# Nanobody design against SecB from Coprobacillus cateniformis

The target is the preprotein translocase subunit SecB from Coprobacillus cateniformis. Its site combines an exposed strand edge, neighbouring loops and helices, and a stretch near the C-terminus. The binder is a 125-residue nanobody, numbered sequentially rather than by an antibody scheme.

Target sequence: MLEYTIQDHEVIRNQFEVNQNNEHVNENLELDISGEIAVPTYDNNSNDIQVNIILTLGNDETRFKFLIETVTIISLLNQVSDIEQNCSDIAIQKTIETSNQILKIYNFNDITIPLPETASEIFES

Starting nanobody: DVQLVESGGGSVQAGGSLRLSCAASGKTSGINIMGWFRQAPGKEREGVAAGARVGGSTYYADSVKGRFTVSLDNAENTVYLQMNSLKPEDTALYYCAAVRYTVSVRGTRYNVFYWGQGTQVTVSS

The two are predicted to dock like this:
Amino acid sequence: MLEYTIQDHEVIRNQFEVNQNNEHVNENLELDISGEIAVPTYDNNSNDIQVNIILTLGNDETRFKFLIETVTIISLLNQVSDIEQNCSDIAIQKTIETSNQILKIYNFNDITIPLPETASEIFES
Amino acid sequence: DVQLVESGGGSVQAGGSLRLSCAASGKTSGINIMGWFRQAPGKEREGVAAGARVGGSTYYADSVKGRFTVSLDNAENTVYLQMNSLKPEDTALYYCAAVRYTVSVRGTRYNVFYWGQGTQVTVSS
């Protein structure tokens, strides 16, 4: 069972552009998630793991175009395998939660970004 | 808008190895998972192995665990399948697949699959 705390979660980039022409927009918003795990460089007293996530939603042909970049600092409370996968999944979930809050601020209340399916969920079924 | 080209198939004796490659070109932003399906004559297509471009999520079918390894080169938009200890049962047409996440205006997760033409793997006893 994975145990962790999120020490910090910051939005370091946020770009939201509303498409003013709604007559010919694509209803399906493309979701892209990328990022990297950054290990502490040399701080002997830090076991925190830094994950940077970039999420984009939509494009020039949809209702809006949204980009967010976050930095999430995670402390693992137990030893687990697959640290990169676990920490990336935590940061992605937190970034999606933040993105959904931003969507509500822009009054896009009919859109909620779900958690992405895993490789197993997609390829096993 | 996404083109997938497989290579590396061929014929090999049981116990041998092959390495499949699949390069994605075109509108590759938003492709979050890449992997492999296979289909033997008279059988249904089945998932073999897949990996996420971020997060490290992987999938392996039980029949290939420990023998096959999927890896991704994000800079080259390429997924690889290293197939070791091949068995006659692995004989199939292997399809590369790429998955784009989308979110509909109703907030529903909607995955778009892109498929290659397939590359034949034949394992003789």

At the start, the nanobody's CDR1 and CDR3 hydrogen-bond to the target backbone between E27 and I33, while CDR2, CDR3 and nearby residues gather around target A119 to E124. All structures and effects described here come from computation, not from experiment. Each mutant is compared with the parent sequence, meaning the best design up to that point.

## 1. F113T

Binder F113, in CDR3, rests against target I122. With threonine there, computed binding goes down. The mutant has no reliably modelled pose, so it is only an inference that a small polar side chain covers the isoleucine poorly.

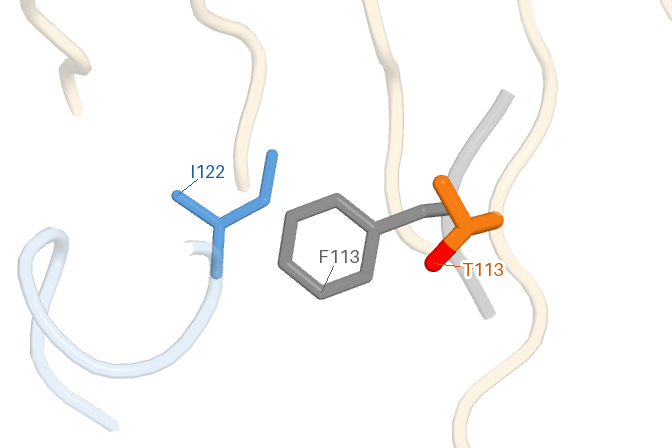
F113T beside target I122, with the old side chain in gray, the new one in orange and target residues in blue. The close-ups each come from a single predicted structure, whose polar contacts are dashed; the text goes by what most predictions agree on, which may be fewer bonds.

## 2. S29W/N32D

In the binder's CDR1, S29 grazes target D32, and N32 hydrogen-bonds to the backbone of target L31 and I33. The double mutant is predicted to bind far worse, and its placement is uncertain. Aspartate cannot donate hydrogen bonds and brings negative charge to an acidic strand, but the bulky tryptophan could also be responsible.

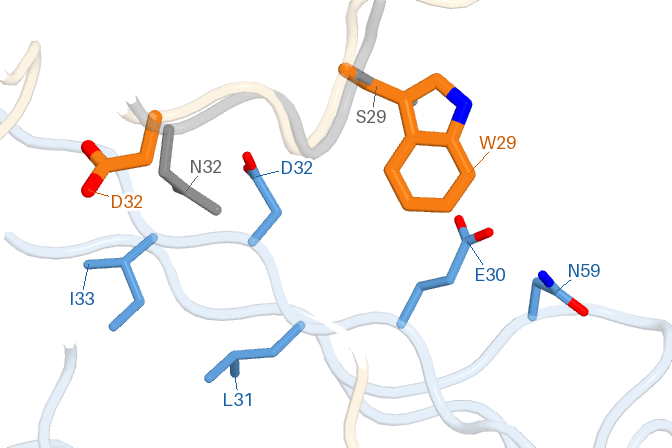
S29W/N32D near target E30, L31, D32 and I33.

## 3. V54F

Binder V54, in CDR2, lies on target I33, S34 and G35. Predicted affinity is higher with phenylalanine. The ring gives up target I33, keeps S34 and G35, and reaches E36, I53, S88 and I92. It probably fills a partly hydrophobic space between strand and helix that valine cannot span. Binder R106 also gains a backbone hydrogen bond with target D110. V54F joins the parent sequence.

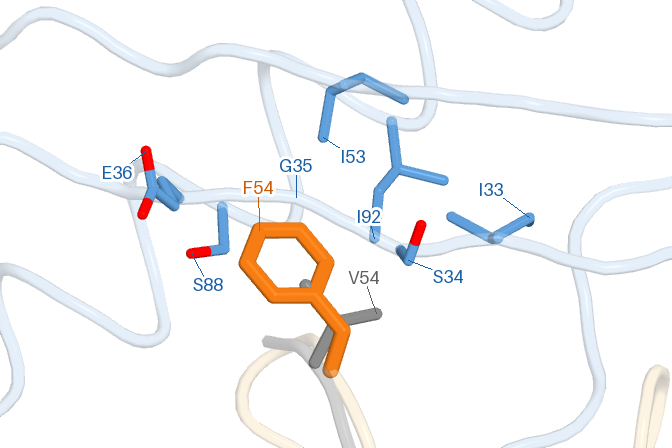
V54F among target I33 to E36, I53, S88 and I92.

## 4. V103A/V105G

In CDR3, binder V103 pairs its backbone with target L29 and packs against L31, L57 and P114. Binder V105 only brushes target R63 and D110. Shortening both is expected to reduce affinity. A103 keeps the backbone bond but loses the packing, G105 makes little contact, and binder V99 leaves target F123. Lost hydrophobic burial is a likely cause, although glycine may also loosen the loop.

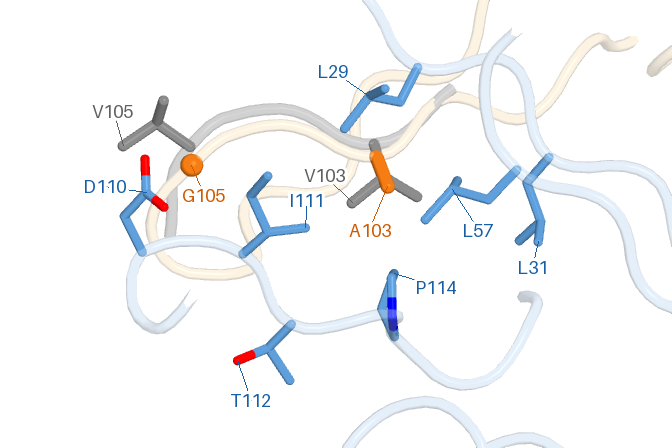
V103A/V105G with target L29, L31, L57, D110 and P114.

## 5. G56Y

Binder G56, in CDR2, hydrogen-bonds through its backbone to target D89. Tyrosine leaves computed binding about the same. The bond survives and the ring meets target T118, an added contact that seems to be worth little. The parent sequence keeps glycine.

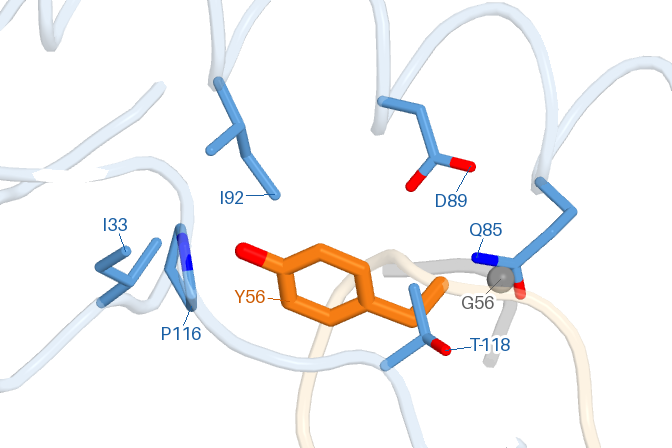
G56Y near target Q85, D89 and T118.

## 6. Y101G

Binder Y101, in CDR3, pairs its backbone with target L31, packs on L31 and P116, and hydrogen-bonds to the backbone of E117. The glycine mutant is predicted to bind worse. Only the backbone pairing remains at this position, and a new contact between binder I33 and target I122 apparently cannot make up for the missing side chain.

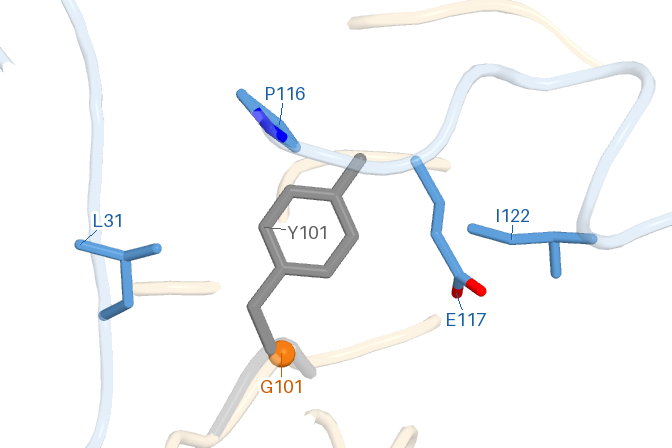
Y101G with target L31, P116, E117 and I122.

## 7. Y101V

Valine now replaces the same binder tyrosine, which covers target L31 and P116. Predicted affinity is lower. V101 likewise keeps only the backbone pairing. Binder R109 picks up target P116, but the hydrogen bonds from binder N32 to target L31 and from binder R106 to target D110 disappear. Being hydrophobic seems insufficient here without the reach of a ring.

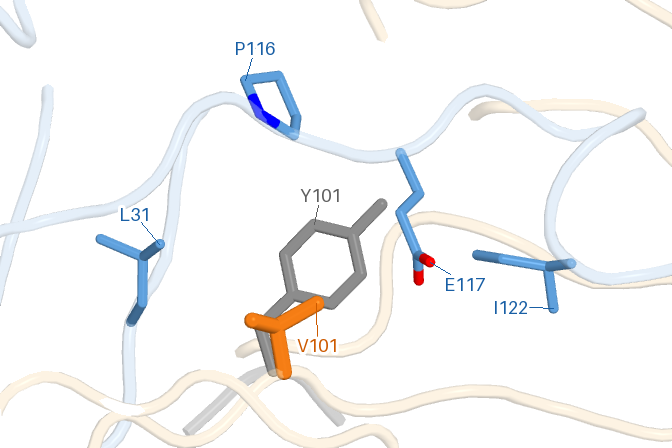
Y101V with target L31, P116, E117 and I122.

## 8. N32Q

Binder N32 hydrogen-bonds to the backbone of target L31 and I33. When it is lengthened to glutamine, computed binding goes up. Q32 keeps the bond to target I33 and trades the one to L31 for packing and a hydrogen bond with target D32. The extra methylene plausibly lets the amide reach both backbone and aspartate. N32Q is carried forward.

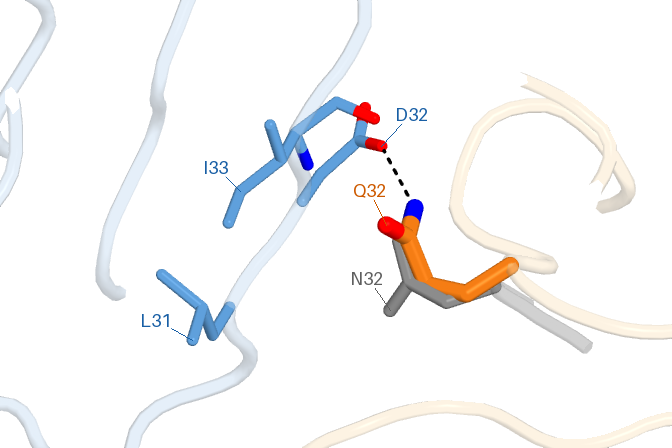
N32Q along target L31, D32 and I33.

## 9. R53I/V105P

Binder R53, in CDR2, has no consistent contact with the target, and V105 in CDR3 only skims target R63 and D110. Together the mutations are expected to enhance affinity. I53 still has no consistent partner, whereas P105 packs on target E27 and I111. The backbone bond from binder T58 to target S120 is lost. Proline may add packing and stiffen the loop, but neither mutation is tested alone, so the credit cannot be assigned. Both enter the parent sequence.

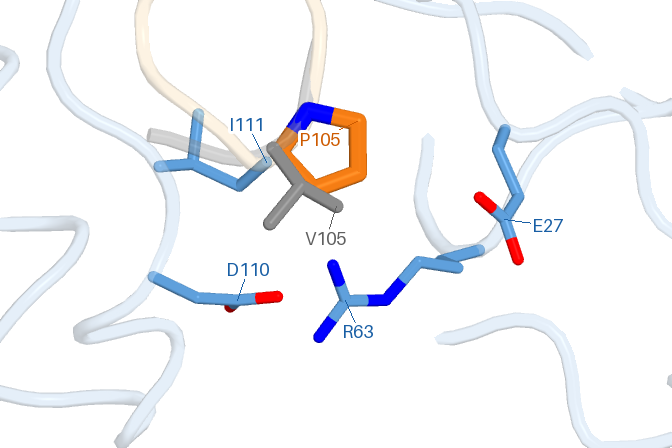
V105P near target E27, R63, D110 and I111.

## 10. Q32I

Binder Q32 lies against target D32 and hydrogen-bonds to it and to the backbone of I33. With isoleucine, predicted affinity is much lower. The new residue makes no lasting contact, and binder V103 and N111 lose their packing on target L31 and I122, respectively. A salt bridge from binder K27 to target E30 does not compensate. The polar strand edge probably needs a hydrogen-bonding partner.

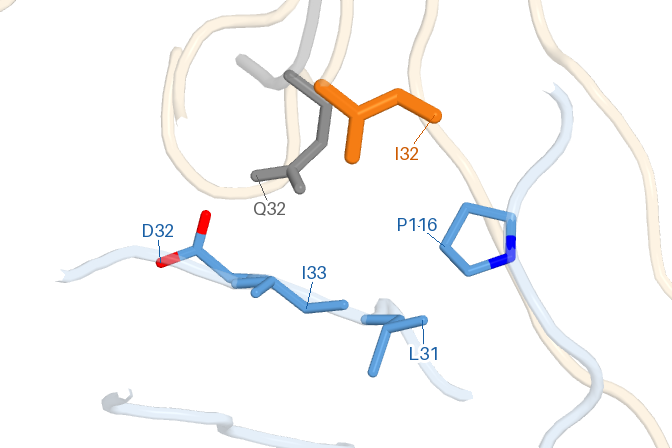
Q32I beside target L31, D32 and I33.

## 11. S29Q

Binder S29 has no regular target contact in the current parent sequence. Predicted affinity is essentially unchanged with glutamine. Q29 only just reaches target D32, suggesting a peripheral position, and the mutation is not kept.

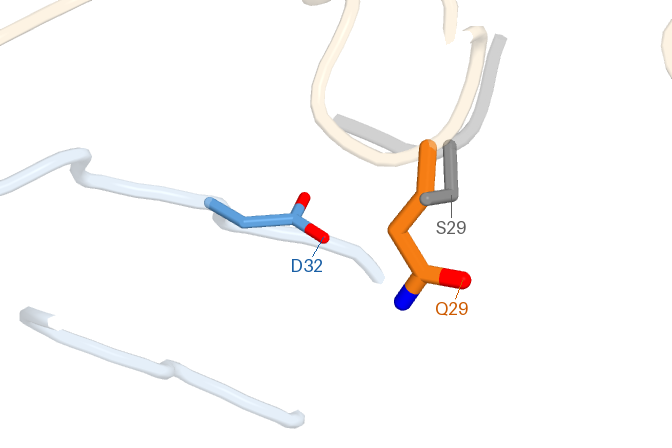
S29Q near target D32.

## 12. R109L

Binder R109, in CDR3, packs on target P114 and E117 and hydrogen-bonds to the backbone of L115. The leucine mutant is predicted to bind better. L109 gives up the hydrogen bond and the E117 contact and sits on target P114 and P116, while binder T58 regains its bond to target S120. The proline rings likely suit a nonpolar side chain better than a flexible, charged one. R109L is adopted.

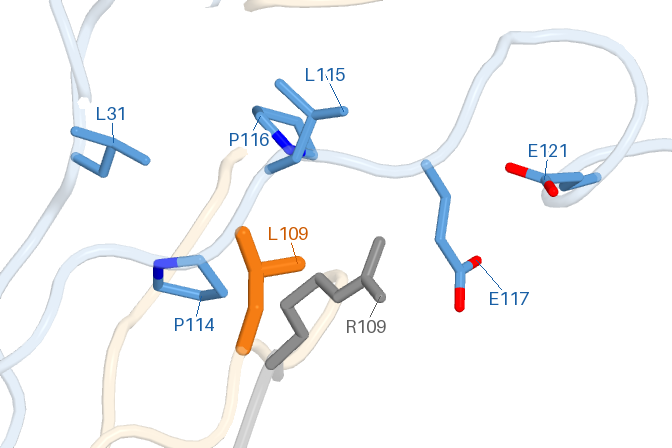
R109L over target P114, L115, P116 and E117.

## 13. G55P/Y59D

In CDR2, binder G55 lightly touches target E84, Q85 and S88, while Y59 spreads across target A119, S120, F123 and E124. Computed binding goes down for the pair. P55 packs on target Q85 and S88, but D59 retains only S120. Binder S57 switches its hydrogen bond from target A119 to Q85, and binder T58 loses its bond to S120. Removing the ring and placing an acid near target E124 could explain the drop, though proline may also distort the loop.

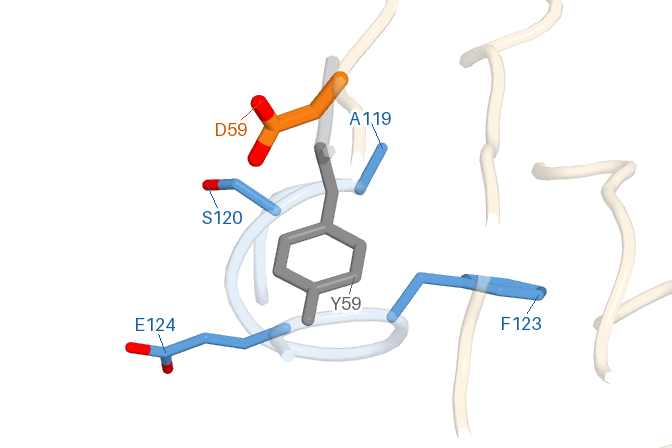
Y59D against target A119, S120, F123 and E124.

## 14. S57I/L109A

Binder S57 hydrogen-bonds to the backbone of target A119, and binder L109 covers target P114 and P116. This combination is expected to reduce affinity. I57 lacks the hydroxyl and leans on target Q85 instead, and A109 reaches only P114. Binder Y110 gains a bond to target N28, but binder T58 and V99 lose hold of target S120 and F123, respectively. Either mutation could account for the result.

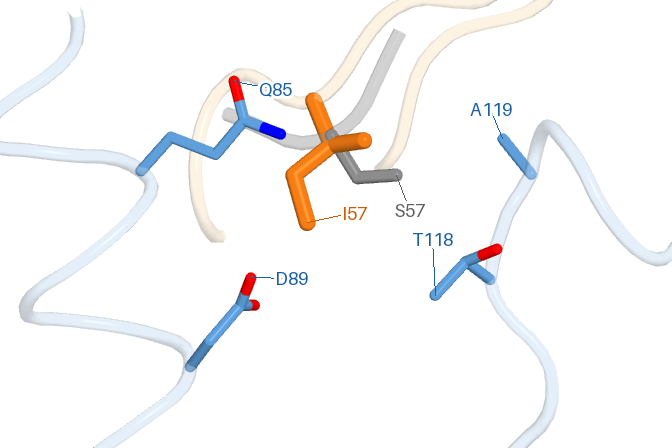
S57I near target Q85, D89, T118 and A119.

## 15. Q32F

Phenylalanine replaces binder Q32, the hydrogen-bonding partner of target D32 and I33. Computed binding goes down sharply. The ring leaves the strand and packs on target I122. As with isoleucine, the loss of hydrogen bonds is the likely problem, and hydrophobic contact elsewhere does not repair it.

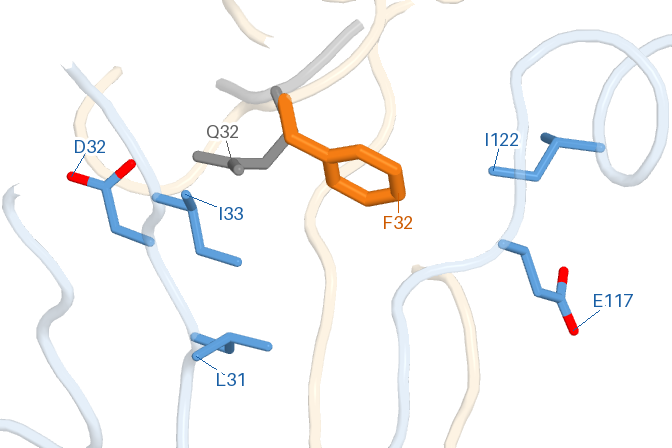
Q32F with target L31, D32, I33 and I122.

## 16. Y59S

Binder Y59 lies across target A119, S120, F123 and E124. With serine, the nanobody is predicted to bind worse. S59 still touches target A119 and S120 and hydrogen-bonds to the latter, but no longer reaches F123 or E124. Binder S57 and T58 lose their bonds to this helix, as they do in the G55P/Y59D mutant, so the ring probably helps seat CDR2.

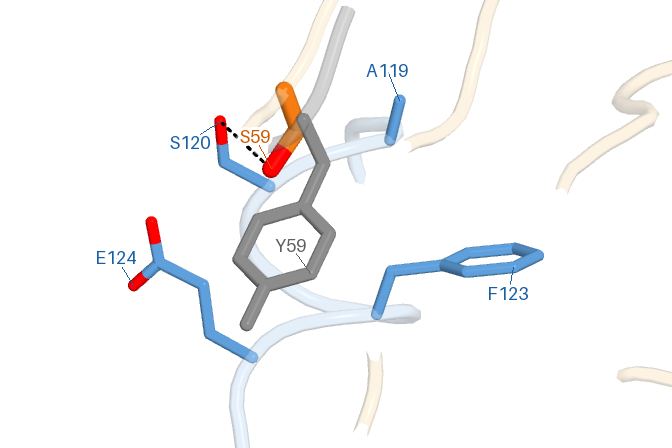
Y59S against target A119, S120, F123 and E124.

## 17. R100K/Y101F

In CDR3, binder R100 forms a salt bridge with target E30. Binder Y101 pairs with the backbone of target L31 and packs on L31 and P116, though by now it lacks its bond to E117. Computed binding stays roughly level. K100 preserves the salt bridge, and F101 keeps the tyrosine's contacts and adds target I122. Both substitutions conserve the local chemistry, and neither is retained.

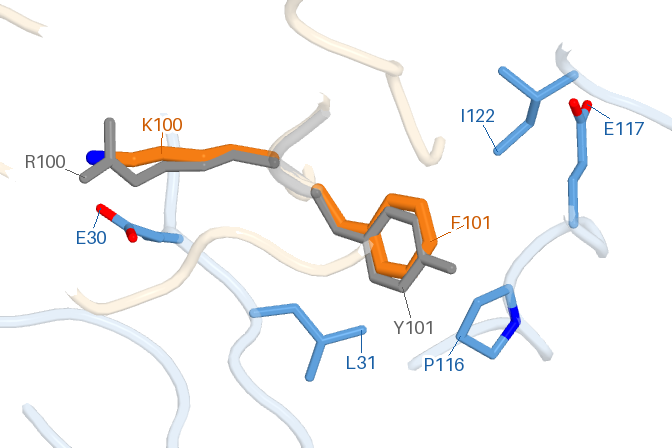
R100K/Y101F with target E30, L31, P116 and I122.

## 18. Y101F

Here binder Y101, on target L31 and P116, loses its hydroxyl with no accompanying mutation. Predicted affinity is again about the same, and the parent sequence stands. F101 holds the same contacts and adds target I122. Set beside the glycine and valine mutants, this suggests that the ring matters more than the hydroxyl. It also implies that R100K is roughly neutral.

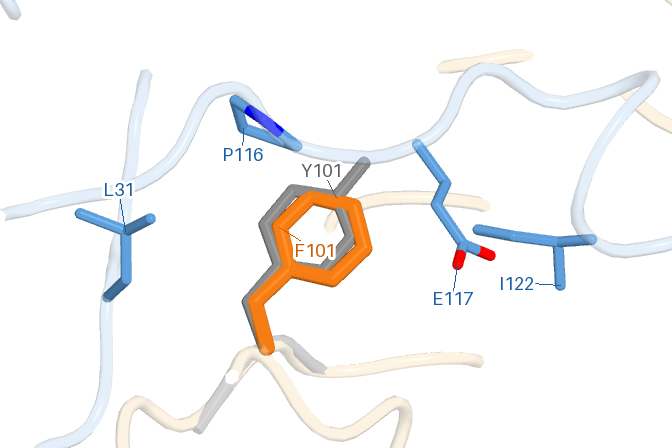
Y101F with target L31, P116, E117 and I122.

## The best design

The best design is mutant 12, carrying N32Q/R53I/V54F/V105P/R109L. It is predicted to bind far better than the starting nanobody, and its interface is modelled with confidence.

Final sequence: DVQLVESGGGSVQAGGSLRLSCAASGKTSGIQIMGWFRQAPGKEREGVAAGAIFGGSTYYADSVKGRFTVSLDNAENTVYLQMNSLKPEDTALYYCAAVRYTVSPRGTLYNVFYWGQGTQVTVSS

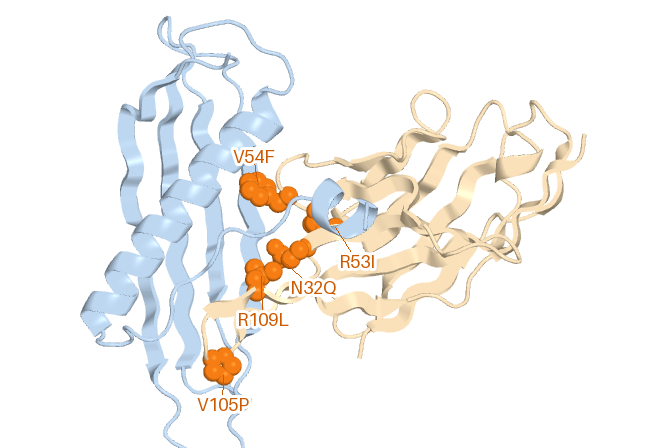
The final complex, with the target in pale blue, the nanobody in pale orange and side chains that differ from the start as orange spheres.

## What the target wants from a binder

Along the target's strand edge, the predictions favor hydrogen bonding. Binder positions 101 and 103 pair with the backbone of target L31 and L29, and glutamine is the best residue tried at binder position 32, where it engages target D32 and I33. Either arginine or lysine at binder position 100 can pair with target E30.

Around that edge, they favor nonpolar side chains large enough to reach their partners. On the binder, this means phenylalanine at 54 between strand and helix, tyrosine at 59 on the C-terminal helix, tyrosine or phenylalanine at 101, and leucine at 109 over the target's prolines. Binder I33, F37, A50, A97 and V99 surround target F123, although none is varied here. The support for binder F113 rests on an uncertain model, and that for S57, V103 and the I53/P105 pair comes only from double mutants.

The predictions argue against hydrophobic residues at binder position 32 and against shrinking the rings at 59 and 101. More tentatively, they discourage new acidic residues facing this already acidic surface. Added bulk alone, as in S29Q and G56Y, brings no computed gain.